The target is a DksA C4-type domain-containing protein from Chloroflexota.

Target sequence: MAIDRLPRAEARVTEGQREAIEEAMRIIVEEDRERGVDPFATFGCRRCGKQRQLIGSVDYEGIRLCNSCATRFEMARMTGKARSAAAFVGQTTNAH

Starting nanobody sequence: QVQLQESGGGLVQAGGSLRLSCAASGSTFGIIAMGWYRQAPGKEREFVATITRRGRARYADSVKGRFTISRDNAKNTVYLQMNSLKPEDTAVYYCAVFLYDDDGGFKLKVYWGQGTQVTVSS

The two are predicted to dock like this:
């Protein structure tokens, strides 16, 4: 379905991999619904500006970053290139 | 890119206990769930337990009440405490981590550990 590129040569999405992913998604969705959260909601990522799903996103003191940008922020913080999410968001590469 | 290091497997008598660990390193900040699967000789890999980032756990019926999954988010490590072990628990136990990556064309990916052998003697 959303798998148009296989990771590395030996990997295809097998039935076992699909089943594991579906199982993980089920528990995440159940958890979010118990909290009154729409697991399929979207938000605007403060760094990349794209509409992203809340799944995988991280809120840093009121600044919500999508999974990809949160990963990049955590690396930048660990290497001393950003002290906070606010500083990281201000380091935009496309601030127009 | 996530690297997984499993430990804690071994040989144990029926009724005994083992604690498995799996430490994730590398690009781990997108991990939204972690879990354990097992595969006995001649059988398909089967679900054992999954835990979310917030700590919600789910178990296979065959291990409920005997196994407890937990995680340490600061260490990106998942644990499986296995109590009241039975010979039918004998299997290779695989750590799984579930990473959300919307840049790679997939909404959720799974990464597997190398497996750790658990052998329960009668």
């Amino acid at each position: 379905m959303a798998i148009d590129r296989l990771p590395r040569a030996e990997a295809r999405v097998t039935e076992g991999q699909r089943e594991a992913i579906e199982e993980a998604m089920r528990i995440i969705v159940e958890e979010d619904r118990e909290r009154g959260v729409d697991p399929f909601a979207t938000f605007g990522c403060r760094r990349c500006g794209k509409q992203r799903q809340l799944i995988g996103s991280v809120d840093y003191e009121g600044i919500r970053l999508c999974n990809s940008c949160a990963t990049r922020f955590e690396m930048a913080r660990m290497t001393g290139k950003a002290r906070s999410a606010a500083a990281f968001v201000g380091q935009t590469t496309n601030a127009h | 890119q996530v690297q997984l290091q499993e430990s804690g497997g071994g040989l144990v008598q029926a009724g005994g206990s083992l604690r498995l660990s799996c430490a994730a390193s590398g690009s781990t900040f997108g991990i939204i769930a972690m879990g354990w699967y097992r595969q006995a000789p001649g059988k398909e890999r089967e679900f054992v337990a999954t835990i979310t980032r917030r700590g919600r756990a789910r178990y296979a019926d065959s291990v409920k009440g005997r196994f407890t999954i937990s995680r340490d988010n600061a260490k990106n490590t998942v644990y499986l405490q296995m109590n009241s072990l039975k010979p039918e628990d004998t299997a290779v136990y695989y750590c799984a981590v579930f990473l959300y990556d919307d840049d790679g064309g997939f909404k959720l990916k799974v990464y597997w550990g190398q497996g750790t052998q658990v052998t329960v003697s009668s």

All structures and effects on binding described here are computed predictions, not laboratory measurements.

## Trial 1: positions 30, 53 and 102

The binder takes proline in place of Gly30 (CDR1), leucine in place of Arg53 (CDR2) and glutamate in place of Asp102 (CDR3). Gly30 and Arg53 only graze the target, whereas Asp102 salt-bridges to target Arg52 and hydrogen-bonds to Ser68. Relative to the starting design, the first incumbent, predicted binding deteriorates. Glu102 merely brushes target Asn67, and Pro30 and Leu53 make no stable contact. Any of the changes could be responsible.

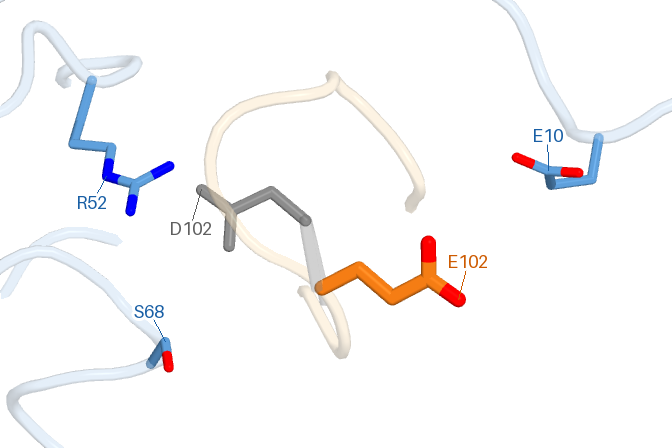
Glutamate (orange) in place of binder Asp102 (gray), with target Glu10, Arg52 and Ser68 (blue). In every panel, a dashed line is a polar contact in that particular model; the text follows the consensus of the predictions, so the two can differ.

## Trial 2: position 54

Threonine goes in place of Arg54, a CDR2 residue lying against target Glu31 and the like-charged Arg35. Binding is expected to decrease relative to the incumbent. Thr54 hydrogen-bonds to Glu31 but loses the packing, suggesting that arginine's reach outweighs the repulsion.

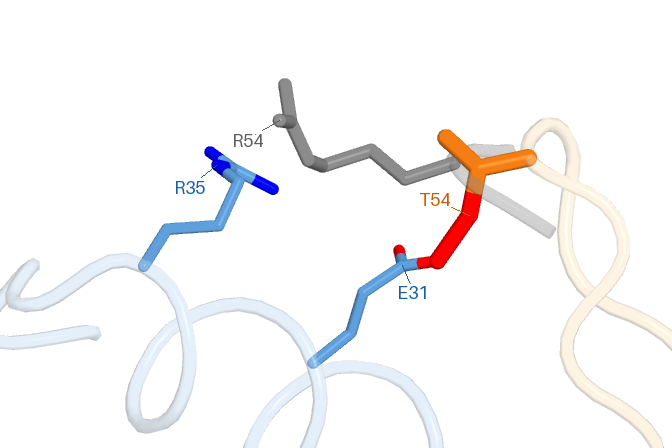
Threonine in place of binder Arg54, with target Glu31 and Arg35.

## Trial 3: position 50

The change is tyrosine in place of Thr50, which rests on target Ile27 from CDR2. Modelled binding is weaker than the incumbent's. The variant cannot be placed reliably, so its contacts offer no explanation.

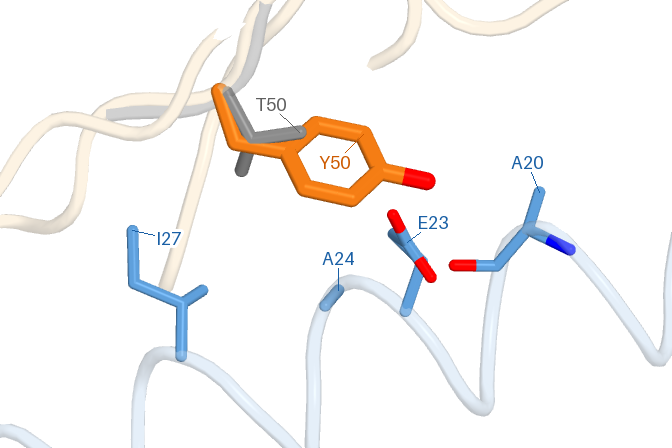
Tyrosine in place of binder Thr50, overlaid on the incumbent's pose, with target Glu23, Ala24 and Ile27.

## Trial 4: positions 58, 98 and 103

This trial puts asparagine in place of Arg58 (CDR2), with tyrosine in place of Phe98 and leucine in place of Asp103 (both CDR3). On the target, Arg58 touches Ile27, Phe98 covers Ala20, Ile21 and Ala24, and Asp103 pairs with Arg52. Predicted affinity is about unchanged, and the incumbent stays. Asn58 adds a hydrogen bond to target Glu23, Tyr98 keeps the alanine contacts, and Leu103 disengages. Gains and losses may cancel.

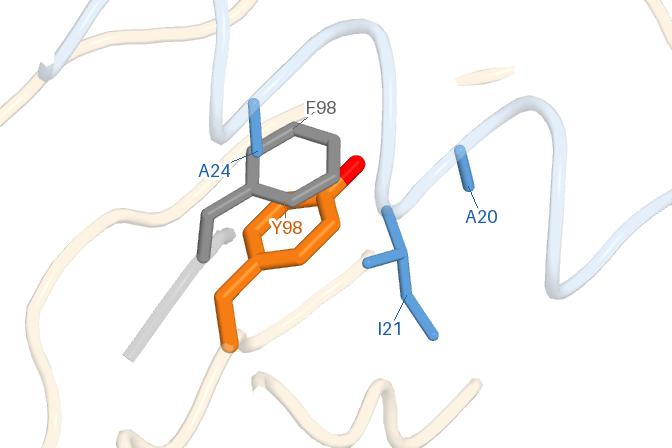
Tyrosine in place of binder Phe98, with target Ala20, Ile21 and Ala24.

## Trial 5: position 108

CDR3 receives tyrosine in place of Leu108, which sits against target Ile21 and Met25. Predicted binding deteriorates relative to the incumbent. Tyr108 keeps both partners and adds target Pro7, so the contacts do not explain the decline. This nonpolar patch may prefer leucine's shape.

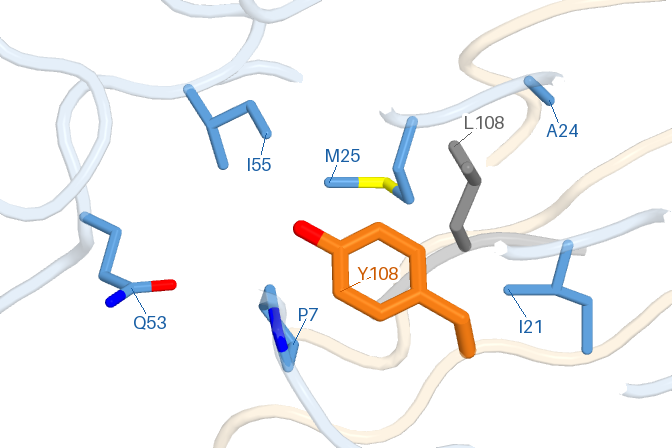
Tyrosine in place of binder Leu108, with target Pro7, Ile21 and Met25.

## Trial 6: positions 56 and 108

Glycine goes in place of both Arg56 (CDR2) and Leu108. Arg56 salt-bridges to target Glu30 and Glu34, while Leu108 covers target Ile21 and Met25. Binding is expected to fall below the incumbent's. Gly56 makes only a backbone hydrogen bond to target Glu31, and Gly108 scarcely reaches Ile21. Lost charge pairing, lost packing or both are likely causes.

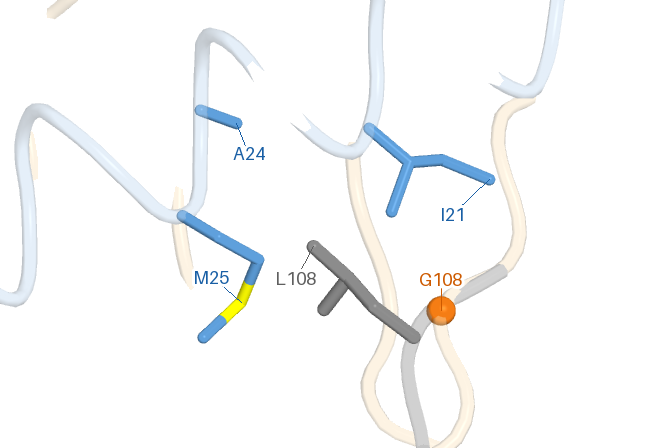
Glycine in place of binder Leu108, with target Ile21, Ala24 and Met25.

## Trial 7: positions 50 and 54

CDR2 takes serine in place of Thr50, which touches target Ile27, and glycine in place of Arg54, which touches target Glu31 and Arg35. Modelled binding is far weaker than the incumbent's. No dependable pose emerges, so lost packing from the shorter side chains is only a conjecture.

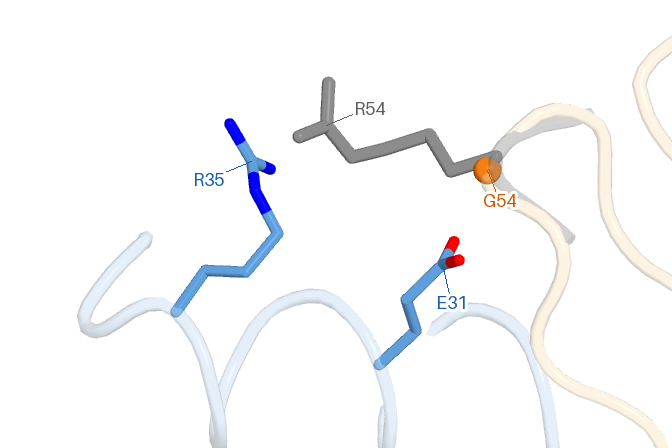
Glycine in place of binder Arg54, overlaid on the incumbent's pose, with target Glu31 and Arg35.

## Trial 8: positions 50 and 110

The changes are methionine in place of Thr50, beside target Ile27, and phenylalanine in place of Val110 (CDR3), against target Gln17 and Ile21. As a result, predicted affinity drops below the incumbent's. Both residues keep their partners and Met50 adds target Ala24, but binder Asp102 loses its hydrogen bond to target Ser68. The added bulk may disturb the fit elsewhere.

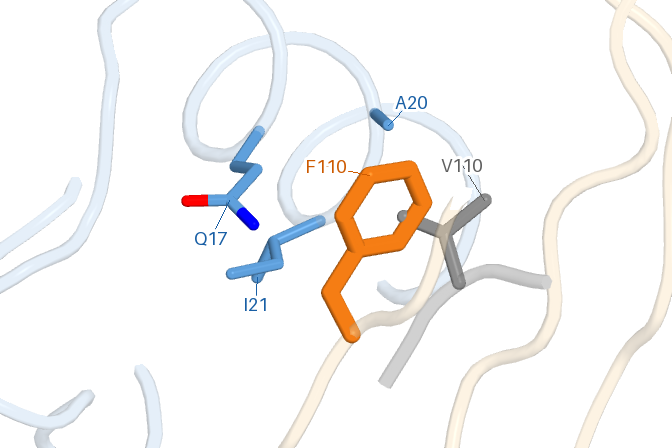
Phenylalanine in place of binder Val110, with target Gln17, Ala20 and Ile21.

## Trial 9: positions 56, 98 and 101

The binder takes isoleucine in place of Arg56, tryptophan in place of Phe98 and glutamate in place of Asp101 (CDR3). Arg56 pairs with target Glu30 and Glu34, Phe98 covers target Ala20, Ile21 and Ala24, and Asp101 has no stable partner. Predicted binding deteriorates against the incumbent. The pose is uncertain, leaving the cause unresolved.

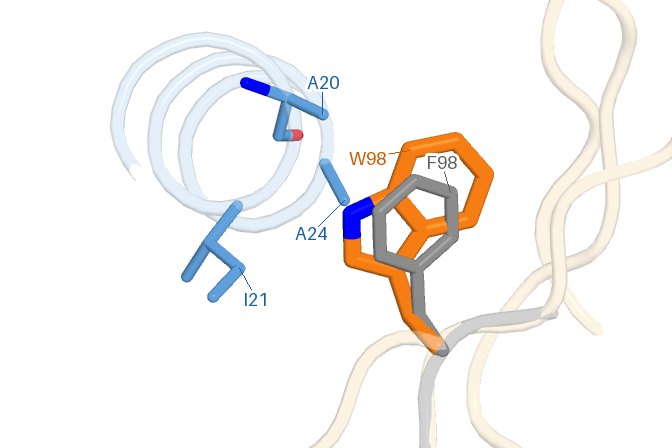
Tryptophan in place of binder Phe98, overlaid on the incumbent's pose, with target Ala20, Ile21 and Ala24.

## Trial 10: positions 56 and 102

Lysine goes in place of Arg56, the partner of target Glu30 and Glu34, and glutamine in place of Asp102, the partner of target Arg52 and Ser68. Binding is expected to increase, and this variant becomes the incumbent. Lys56 keeps the Glu34 salt bridge and lies along target Ile27, Glu30 and Glu31. Gln102 retains only packing against Arg52, and binder Ala33 now meets target Ile28. A closer fit along the target helix may outweigh the lost polar contacts, though neither change is isolated.

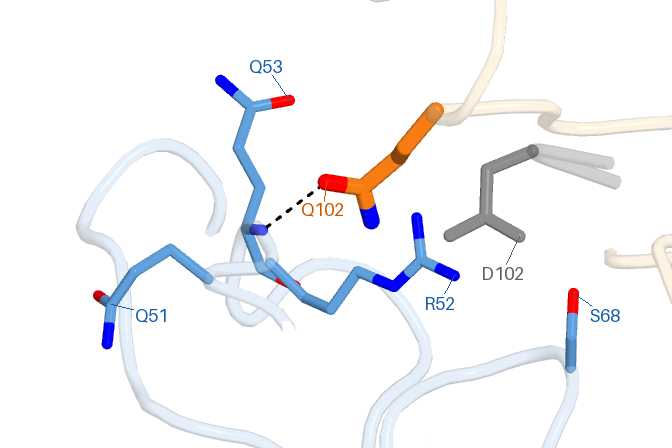
Glutamine in place of binder Asp102, with target Arg52, Gln53 and Ser68.

## Trial 11: positions 29, 57 and 104

This trial puts threonine in place of Phe29 (CDR1), serine in place of Ala57 (CDR2) and aspartate in place of Gly104 (CDR3). In the incumbent, Phe29 leans on target Thr71 and Arg72, while the others make little or no contact. Modelled binding is stronger, and all three changes carry forward. Thr29 sits against target Ser68 and Arg72, whereas Ser57 and Asp104 have no lasting partners. A small polar residue may suit this polar stretch, but the credit cannot be assigned.

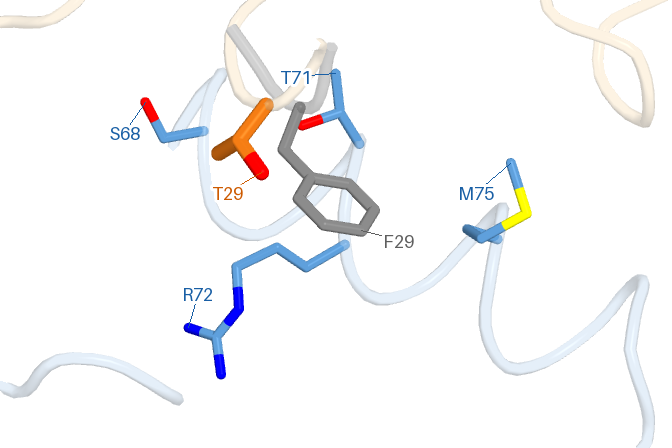
Threonine in place of binder Phe29, with target Ser68, Thr71 and Arg72.

## Trial 12: positions 58, 98 and 103

The changes are histidine in place of Arg58, tyrosine in place of Phe98 and asparagine in place of Asp103. On the target, Arg58 now pairs with Glu30, Phe98 covers Ala20 and Ala24, and Asp103 pairs with Lys50 and Arg52. Much predicted affinity is lost relative to the incumbent. His58 keeps only packing against target Ile27, Tyr98 retains the alanines, and Asn103 hydrogen-bonds to Arg52. Lost salt bridges may contribute, although the starting design tolerates removal of the same charges in trial 4.

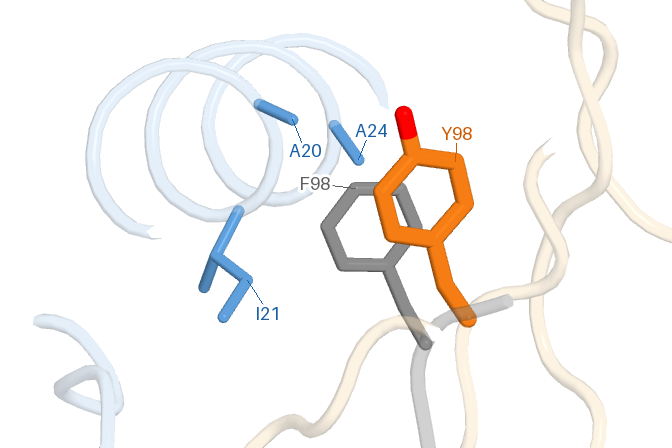
Tyrosine in place of binder Phe98, with target Ala20, Ile21 and Ala24.

## Trial 13: position 106

CDR3 receives proline in place of Phe106, which rests on target Gln53 in the incumbent. Predicted binding improves, and the change is kept. Pro106 holds the same contact, while binder Tyr100 gains target Met25 and binder Lys56 adds a backbone hydrogen bond to target Glu31. Proline restricts the backbone and may steady the loop in a favorable shape.

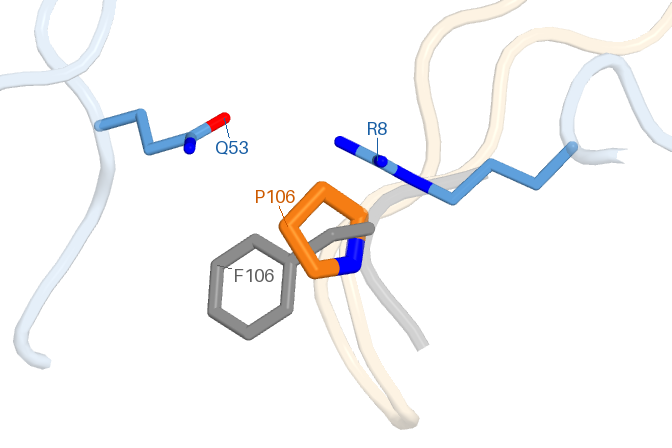
Proline in place of binder Phe106, with target Arg8 and Gln53.

## Trial 14: positions 56, 58 and 111

Leucine goes in place of both Lys56 and Arg58, and glutamate in place of Tyr111 (CDR3). Lys56 salt-bridges to target Glu34 and Arg58 to target Glu23 and Glu30, while Tyr111 lacks a stable contact. Binding is expected to decrease sharply from the incumbent's. Leu56 touches only target Glu31, Leu58 only target Ile27, and Glu111 stays unengaged. Leucine cannot pair with this acidic helix face, which probably contributes to the loss.

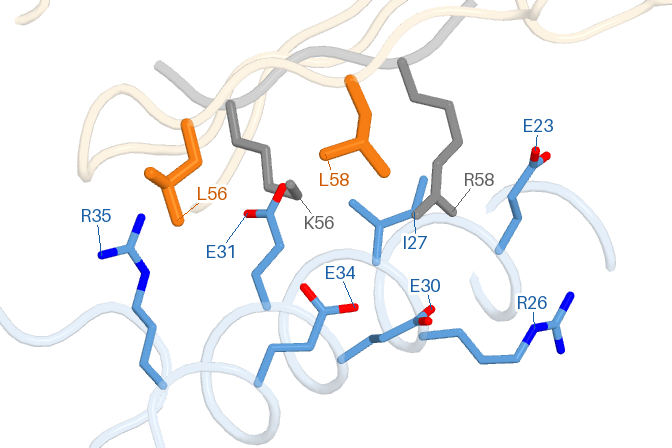
Leucine in place of binder Lys56 and Arg58, with target Glu23, Ile27, Glu30, Glu31 and Glu34.

## Trial 15: position 102

The change is methionine in place of Gln102, which now touches target Arg52 and Gln53 and hydrogen-bonds to the latter's backbone. Modelled binding is weaker than the incumbent's. Met102 lies against target Arg52 and Cys66 and makes a backbone hydrogen bond to Arg52, but loses Gln53. Glutamine's amide likely supplies an anchor that methionine's side chain cannot.

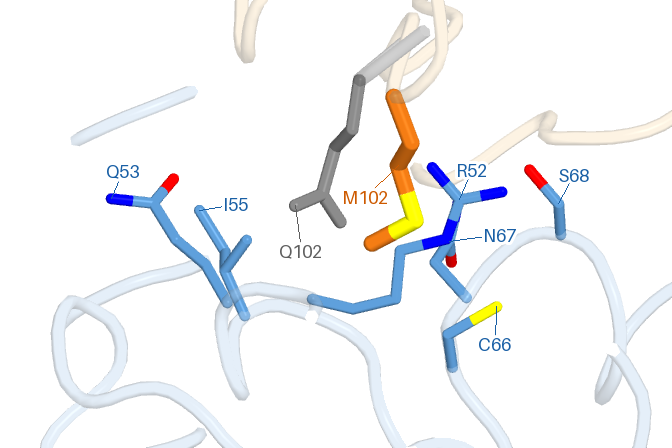
Methionine in place of binder Gln102, with target Arg52, Gln53 and Cys66.

## Trial 16: position 108

Histidine goes in place of Leu108, which now covers target Ile21, Ala24 and Met25. As a result, predicted affinity falls far below the incumbent's. His108 keeps only Ile21, and binder Arg54 loses its salt bridges to target Glu31 and Asp32. A polar ring probably fits this hydrophobic patch poorly.

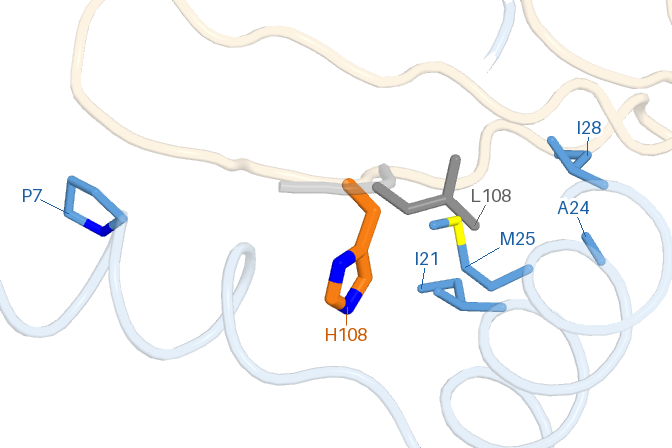
Histidine in place of binder Leu108, with target Ile21, Ala24 and Met25.

## Trial 17: positions 30, 52 and 54

The binder takes asparagine in place of Gly30, arginine in place of Thr52 (CDR2) and proline in place of Arg54. On the target, Gly30's backbone hydrogen-bonds to Asn67 and Thr71, Thr52 fits against Ile27, Ile28 and Glu31, and Arg54 pairs with Glu31 and Asp32. Predicted binding deteriorates greatly relative to the incumbent. Arg52 takes over those salt bridges, but Pro54 disengages, Asn30 keeps only Asn67, and the pose shifts. Restoring the charge pairs apparently cannot replace the original fit.

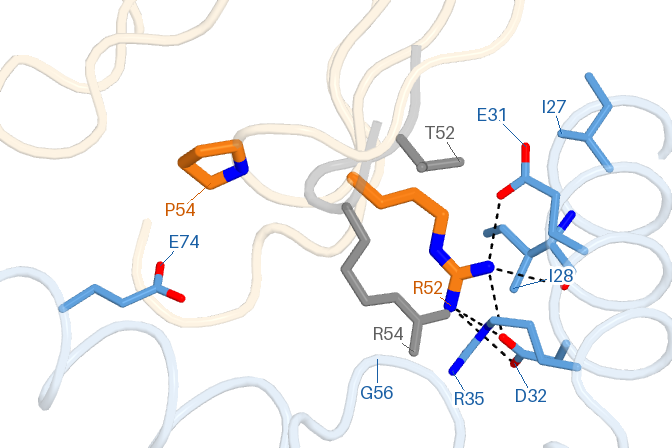
Arginine in place of binder Thr52 and proline in place of Arg54, with target Ile28, Glu31, Asp32 and Arg35.

## What the predictions favor

The best design comes from trial 13 and is predicted to bind far better than the start, with a confidently modelled interface. Its new residues are Thr29, Lys56, Ser57, Gln102, Asp104 and Pro106.

Final sequence: QVQLQESGGGLVQAGGSLRLSCAASGSTTGIIAMGWYRQAPGKEREFVATITRRGKSRYADSVKGRFTISRDNAKNTVYLQMNSLKPEDTAVYYCAVFLYDQDDGPKLKVYWGQGTQVTVSS

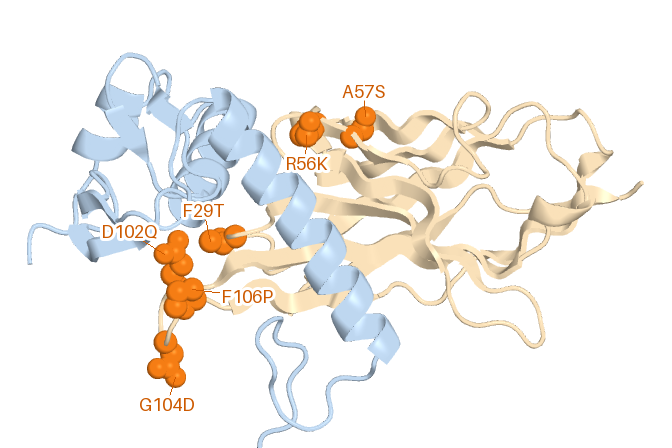
The final complex, with the target pale blue, the binder pale orange and side chains that differ from the start as orange spheres.

The predictions favor long, positive side chains at binder positions 54, 56 and 58, facing target Glu23, Glu30, Glu31, Asp32 and Glu34, with compact threonines retained at binder positions 50 and 52. The target's nonpolar patch of Ala20, Ile21, Ala24 and Met25 suits binder Phe98, Val110 and especially Leu108. Near target Lys50, Arg52 and Gln53, the favored binder residues are glutamine at 102, aspartate at 103 and proline at 106. Threonine at 29 is supported only alongside other changes.

The predictions argue against shortening binder Arg54, enlarging Thr50, stripping positive charge from CDR2, replacing the amide of Gln102 with a nonpolar group, or putting a ring in place of Leu108.